Mutational analysis of a minibinder against a bacterial DinB family protein

The target was a bacterial DinB family protein.

Target sequence: MFTSIAVFLETWKKESESTLRILKALTDNSLEQRVTKEDRTLGRLAWHIATTIPEMMSKTGLAFEDFKEDAPVPNSVNDIVNYYVNVNKQMKMGIIDQWNDQTLLEVRNMYGENWTITMVLDSLVNHQIHHRGQMTVLMRQAGLKVPGIYGPAREDWSQFGMEPPLI

Starting binder sequence: RDLKLTGNAKLTQVGSGEEVELTADELEKATIVVKEDDDDDDDDGYRKYYVYVFYDDEDVDDLDVYTMTRREEDQ

Co-folded model of the target and the binder:
Amino acid sequence: MFTSIAVFLETWKKESESTLRILKALTDNSLEQRVTKEDRTLGRLAWHIATTIPEMMSKTGLAFEDFKEDAPVPNSVNDIVNYYVNVNKQMKMGIIDQWNDQTLLEVRNMYGENWTITMVLDSLVNHQIHHRGQMTVLMRQAGLKVPGIYGPAREDWSQFGMEPPLI
Amino acid sequence: RDLKLTGNAKLTQVGSGEEVELTADELEKATIVVKEDDDDDDDDGYRKYYVYVFYDDEDVDDLDVYTMTRREEDQ
């Protein structure tokens, strides 16, 4: 649970940079990758991560330009990346401009429940981590290189002259 | 009250606690927002500030978060 806006913003910097690395590793063709025909595509998951920022955070009272809740999934990785960068900037600027550490204790109606702002921020971080994990599996299935997130990915070990660990 | 950083700035990075010095040239290339920490009511004659540094990047909007402490009369 965050007790400081500054600590949240530093945490979010690390997490959003990791997500951006994942998004930039996609290809337009990979966006159609899915586990089964009934499951979300990789492109849908990438778009979901990006659109959740304004969808969730607008309910706290932060304003976002050009947000449409049911906008279609882009067929371009570059469009998804640019959208993510843009909404991320809007959120950070809005928080810095409008919020302070006392704001973290305020309550908002979130999906029919009463959440503190710090609970909203925890949920946003956890949601991004969760779906990012889903994306890395689909990226492997699509034959993509997967960037390291919380440590080296399989591809990273060769730059150290090493083989990936068996476990 | 708006606090402006002129010249080089000695800052402490939030999270790591690393002390850094940003040059005037580095600060000119970024958007800077300074906010006083109103919860820091120590009687030691120093005030704590949060310093948010935004960099425009083609690929990502980068943000660094720092603190700095100044004597209350140095404004």

Every structure and effect reported here came from computational prediction, and none was measured.

In round 1, the predicted effect on binding of the binder mutations Asp25 to Glu, Ile32 to Val and Leu63 to Phe was unfavorable. Of the three, only Leu63 had contacted the target, resting against its Leu9, Lys92 and Ile96. The variant could not be placed reliably, perhaps because an aromatic ring fitted that patch poorly.

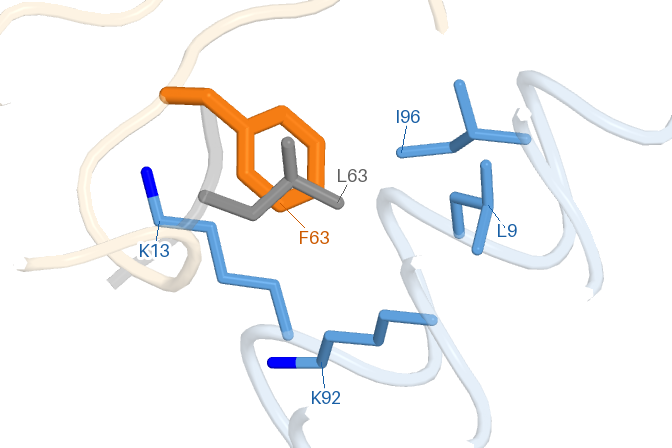
Binder Leu63 to Phe, with the old side chain gray, the new one orange, and target Leu9, Lys13, Lys92 and Ile96 blue. Only one of the repeated predictions is pictured each time, with dashes for its possible hydrogen bonds; only those that persist from model to model count as bonds in the text.

In round 2, the computed outcome of Lys35 to Glu and Asp61 to Ile was a loss of binding, with no dependable binding mode. Lys35 had packed against target Ile96 and hydrogen-bonded to its backbone, while Asp61 had only grazed target Lys89 and Lys92. Glutamate cannot replace lysine as a hydrogen-bond donor, which may have contributed.

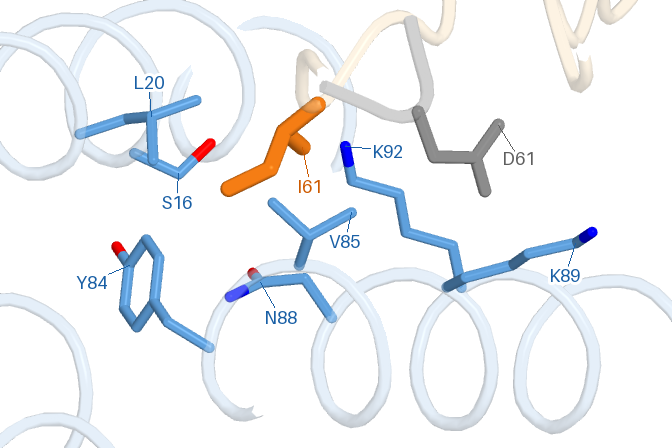
Binder Asp61 to Ile, shown with target Val85, Asn88, Lys89 and Lys92.

The round 3 variant, carrying Gln13 to Glu, Glu28 to Ala and Leu63 to Phe, was predicted to engage the target more weakly, and its placement was uncertain. Gln13 had brushed target Glu10, which a glutamate might repel, and Glu28 had made no stable contact. A second loss involving Phe63 cast suspicion on that mutation without isolating it.

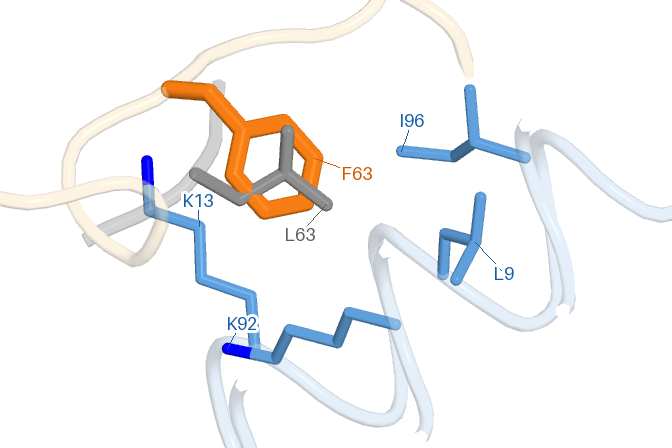
Binder Leu63 to Phe beside target Leu9, Lys13, Lys92 and Ile96.

If tested, round 4's combination of Lys35 to Pro, Asp39 to Gly and Tyr50 to Trp would be expected to fall behind the current lead, still the starting design. No reliable complex emerged. Glycine removed a negative charge near target Asp101, but proline could not supply lysine's hydrogen bond to target Ile96, and tryptophan may have crowded target Ala6, where Tyr50 had rested.

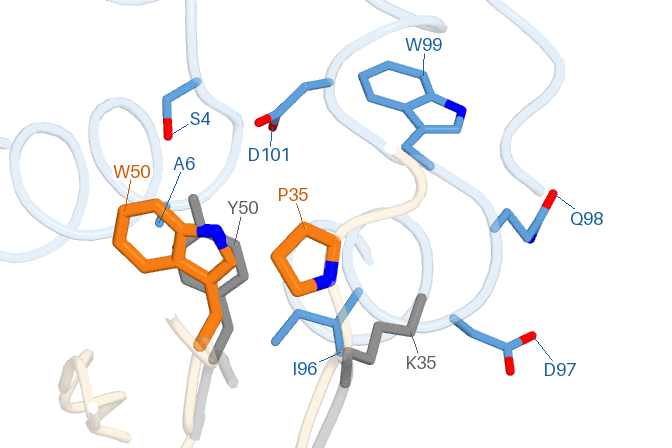
Binder Tyr50 to Trp and Lys35 to Pro, with target Ala6, Ile96, Trp99 and Asp101.

Introduced into the current lead in round 5, Asp56 to Trp, Asp59 to Leu and Asp61 to Glu produced a loss in modelled binding and left the binder's position unresolved. Asp56 and Asp59 had formed salt bridges with target Lys89 and Lys24, respectively. Hydrophobic replacements could maintain neither, a plausible cause of the decline.

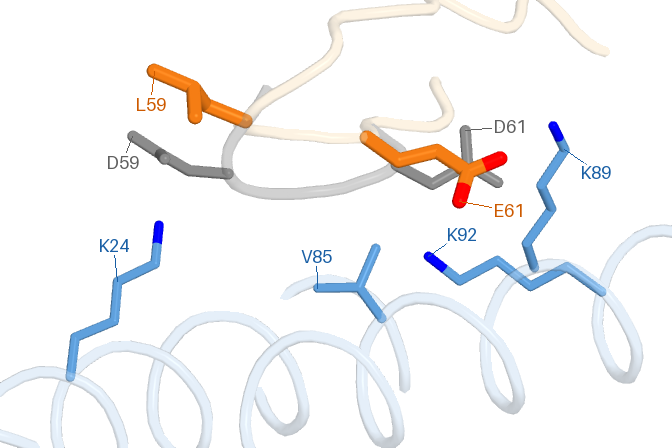
Binder Asp61 to Glu and Asp59 to Leu, with target Lys24, Val85, Lys89 and Lys92.

In round 6, the predicted effect of Leu27 to Ile and Asp39 to Asn was essentially null, and neither was retained. Position 27 made no stable contact in either form. Asn39 exchanged a like-charge encounter with target Asp101 for a hydrogen bond to target Gln102, and binder Lys35 gained one to the backbone of target Asp97. These seemingly helpful contacts did not explain the flat result.

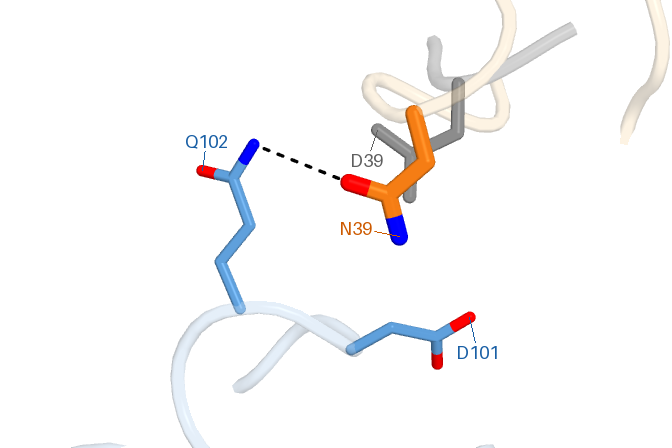
Binder Asp39 to Asn near target Asp101 and Gln102.

In round 7, the computed outcome of Tyr52 to Met, Asp59 to Tyr and Val65 to Tyr was weaker binding, without a trustworthy arrangement of the chains. Tyr52 had covered target Leu9 and Ile96, and Val65 had met target Ala6 and Leu9. Reshaping this hydrophobic surface while giving up the salt bridge from Asp59 to target Lys24 offered several possible causes.

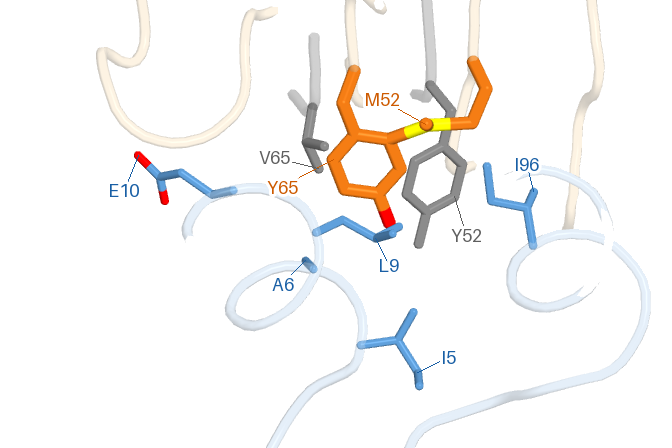
Binder Val65 to Tyr and Tyr52 to Met, with target Ala6, Leu9 and Ile96.

In round 8, engagement by the variant with Val14 to Leu, Tyr52 to Ile and Asp56 to Val was predicted to fade, and no clear binding mode remained. Val14 had lain against target Ala6 and Val7. Its enlargement, the loss of the Tyr52 ring, or the removal of Asp56's pairing with target Lys89 could each have mattered.

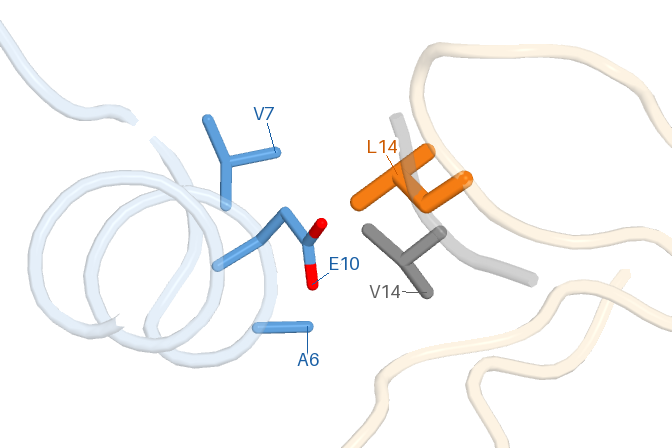
Binder Val14 to Leu beside target Ala6, Val7 and Glu10.

If tested, round 9's combination of Ala9 to Val, Asp39 to Asn and Asp61 to Asn would be expected to come out ahead, and it became the current lead. Position 9 made no stable contact, and Asn39 again hydrogen-bonded to target Gln102. Where Asp61 had skimmed target Lys89 and Lys92, Asn61 settled against target Glu17. Binder Val60 gained packing with target Ser16, Glu17 and Tyr84, although binder Lys35 and Val65 lost packing with target Ile96 and Leu9, respectively. Because Asn39 had brought no evident gain in round 6, Asn61 was the likeliest contributor, though it was not isolated. A neutral, polar amide may suit the neighborhood of a glutamate better than an acid does.

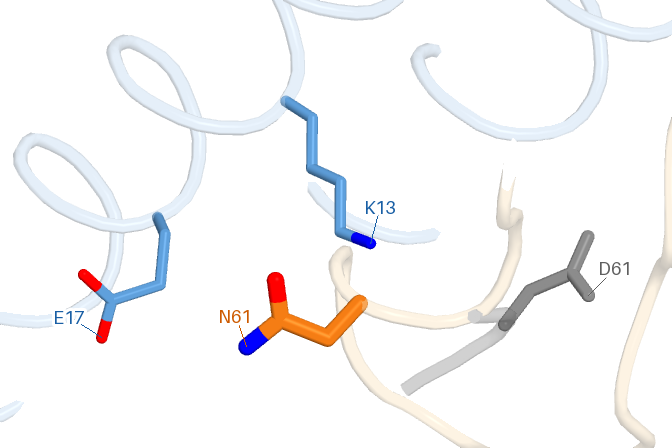
Binder Asp61 to Asn near target Lys13 and Glu17, with the old binder superimposed on the new pose.

Introduced into the new lead in round 10, Gly15 to Tyr, Asp62 to Glu and Leu63 to Asp produced a large loss in predicted binding, with no credible complex. Gly15 had made only glancing contact with target Glu10, and Asp62 had paired with target Lys92. Glu62 preserved that charge, whereas Asp63 put a probably costly carboxylate where leucine had met target Leu9 and Ile96.

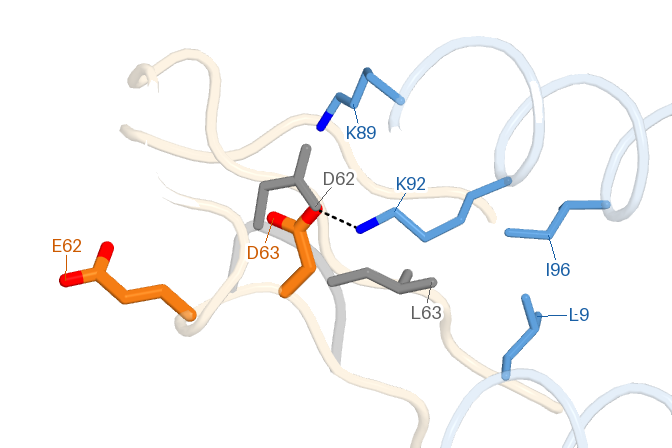
Binder Leu63 to Asp and Asp62 to Glu, with target Leu9, Lys89, Lys92 and Ile96.

In round 11, the modelled effect of Phe54 to Met, Asp62 to Glu and Leu63 to Ala was strongly unfavorable, and the binder could not be positioned with confidence. Phe54 had packed against target Met93 and Ile96, so removing its ring while truncating Leu63 probably depleted the hydrophobic center of the interface. Glu62, shared with round 10, could not be excluded as a cause.

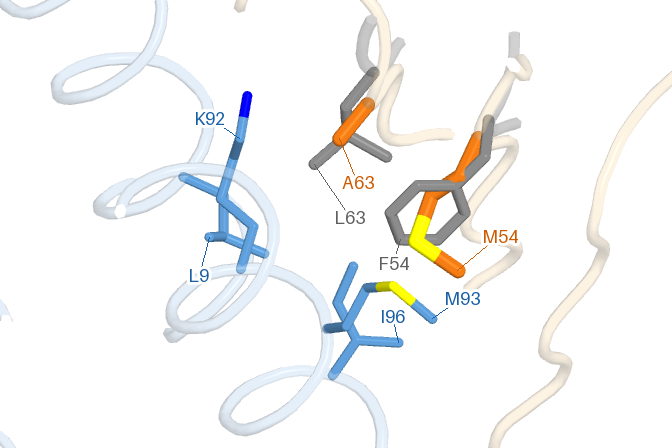
Binder Leu63 to Ala and Phe54 to Met, with target Leu9, Lys92, Met93 and Ile96.

In round 12, the computed outcome of Lys35 to Met, Glu58 to Met and Asp59 to Phe was a large loss of binding, again with uncertain placement. Lys35 had hydrogen-bonded to the backbone of target Ile96 and Trp99, which methionine's side chain cannot do. Glu58 and Asp59 had touched the target only lightly, around its Val85, but their charges may have complemented nearby target lysines.

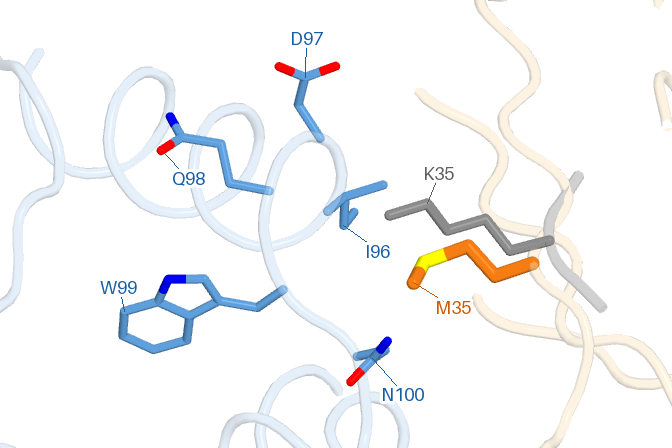
Binder Lys35 to Met beside target Ile96 through Asn100.

The round 13 variant, with Leu3 to Pro, Glu28 to Ala and Asp42 to Gly, was predicted to engage the target more strongly and became the current lead. None of these positions made stable target contact before or after, so direct contacts did not explain the gain. Elsewhere, binder Val14 gained packing against target Glu10, while binder Asp59 packed against target Leu20 and recovered its salt bridge with target Lys24.

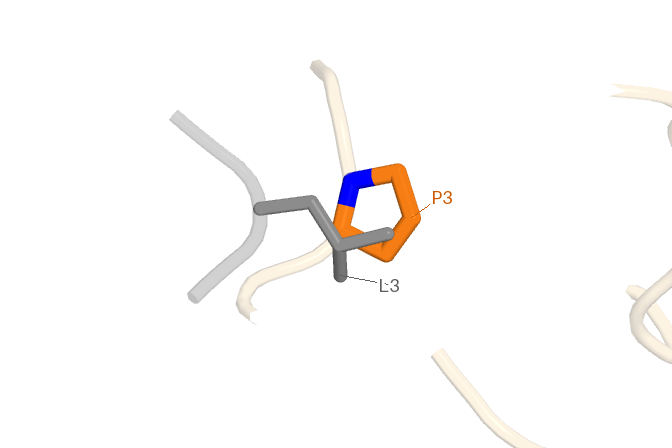
Binder Leu3 to Pro, with no target residue near enough to be drawn.

If tested, round 14's pairing of Glu36 to Pro and Asp38 to Val would be expected to surpass the current lead, and both were carried forward. Position 36 had no stable contact in either form. Asp38 had packed against and hydrogen-bonded to target Asn100, whereas Val38 lay against target Asn100 and Gln102. Binder Lys35 gained a hydrogen bond to the backbone of target Asp97, Tyr50 gained one to target Asp101, and Asp62 added a salt bridge with target Lys89. Removing two acids may have eased the approach to this acidic stretch of the target.

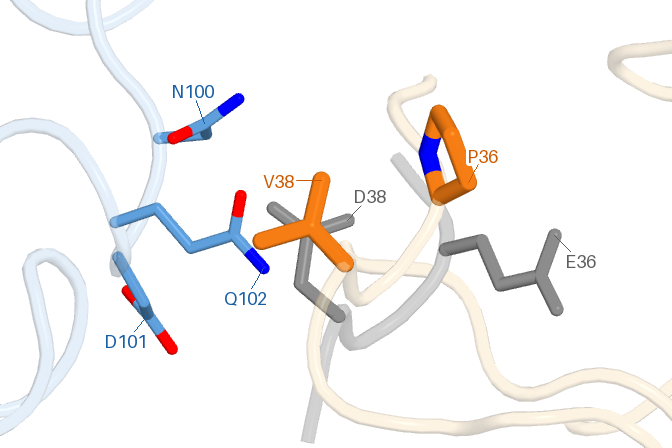
Binder Asp38 to Val and Glu36 to Pro, with target Asn100, Asp101 and Gln102.

Introduced into that lead in round 15, Val60 to Asn and Asp62 to Ile produced a loss in predicted binding and were not kept. Val60 had nestled among target Ser16, Glu17, Leu20, Tyr84, Val85 and Asn88, but the polar Asn60 held no stable contact. Ile62 gave up the salt bridges to target Lys89 and Lys92 and merely brushed target Lys13. Binder Asp59 also lost its contacts with target Leu20, Lys24 and Val85. New interactions of binder Asp56 with target Lys89, and of Asn61 with the backbone of target Val85, apparently did not compensate.

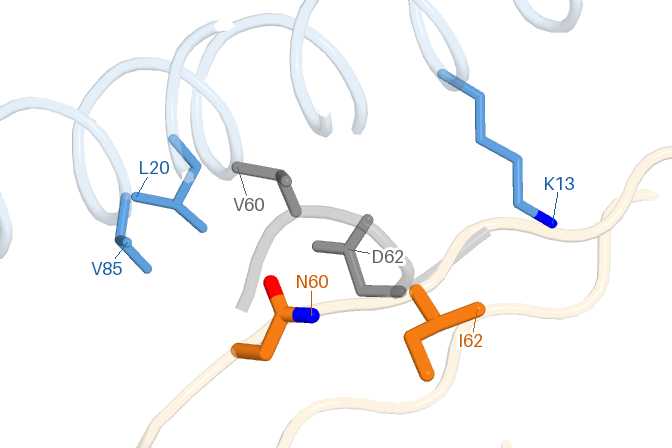
Binder Val60 to Asn and Asp62 to Ile near target Lys13, Leu20 and Val85, with the old binder superimposed on the new pose.

The best design overall came from round 14 and was predicted to bind far better than the start. It carried Leu3 to Pro, Ala9 to Val, Glu28 to Ala, Glu36 to Pro, Asp38 to Val, Asp39 to Asn, Asp42 to Gly and Asp61 to Asn.

Final binder sequence: RDPKLTGNVKLTQVGSGEEVELTADELAKATIVVKPDVNDDGDDGYRKYYVYVFYDDEDVNDLDVYTMTRREEDQ

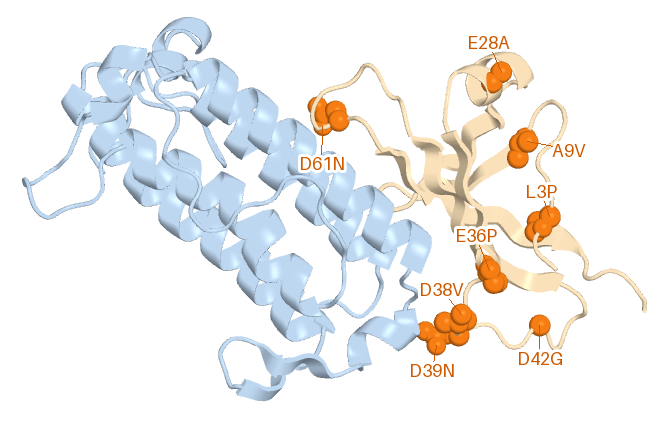
The final complex, with the target pale blue, the binder pale orange, and side chains that differ from the start as orange spheres.

Because mutations always came in groups, preferences at single positions remained inferences. The predictions favored a hydrophobic binder face of Val33, Tyr50, Tyr52, Phe54, Leu63 and Val65 over target Ala6, Leu9, Met93 and Ile96, with a small nonpolar Val60 near target Leu20 and Tyr84. Around it, they favored Lys35 as a donor to the target backbone and acids at binder positions 59, 62 and 64 facing target Lys24, Lys89, Lys92 and Lys13. Neutral residues at binder positions 38 and 61, near target Gln102 and Glu17 respectively, accompanied predicted gains. The predictions argued against combinations that resized or charged Leu63, replaced the interface aromatics or Lys35, made position 60 polar, or traded salt-bridging acids for hydrophobic side chains.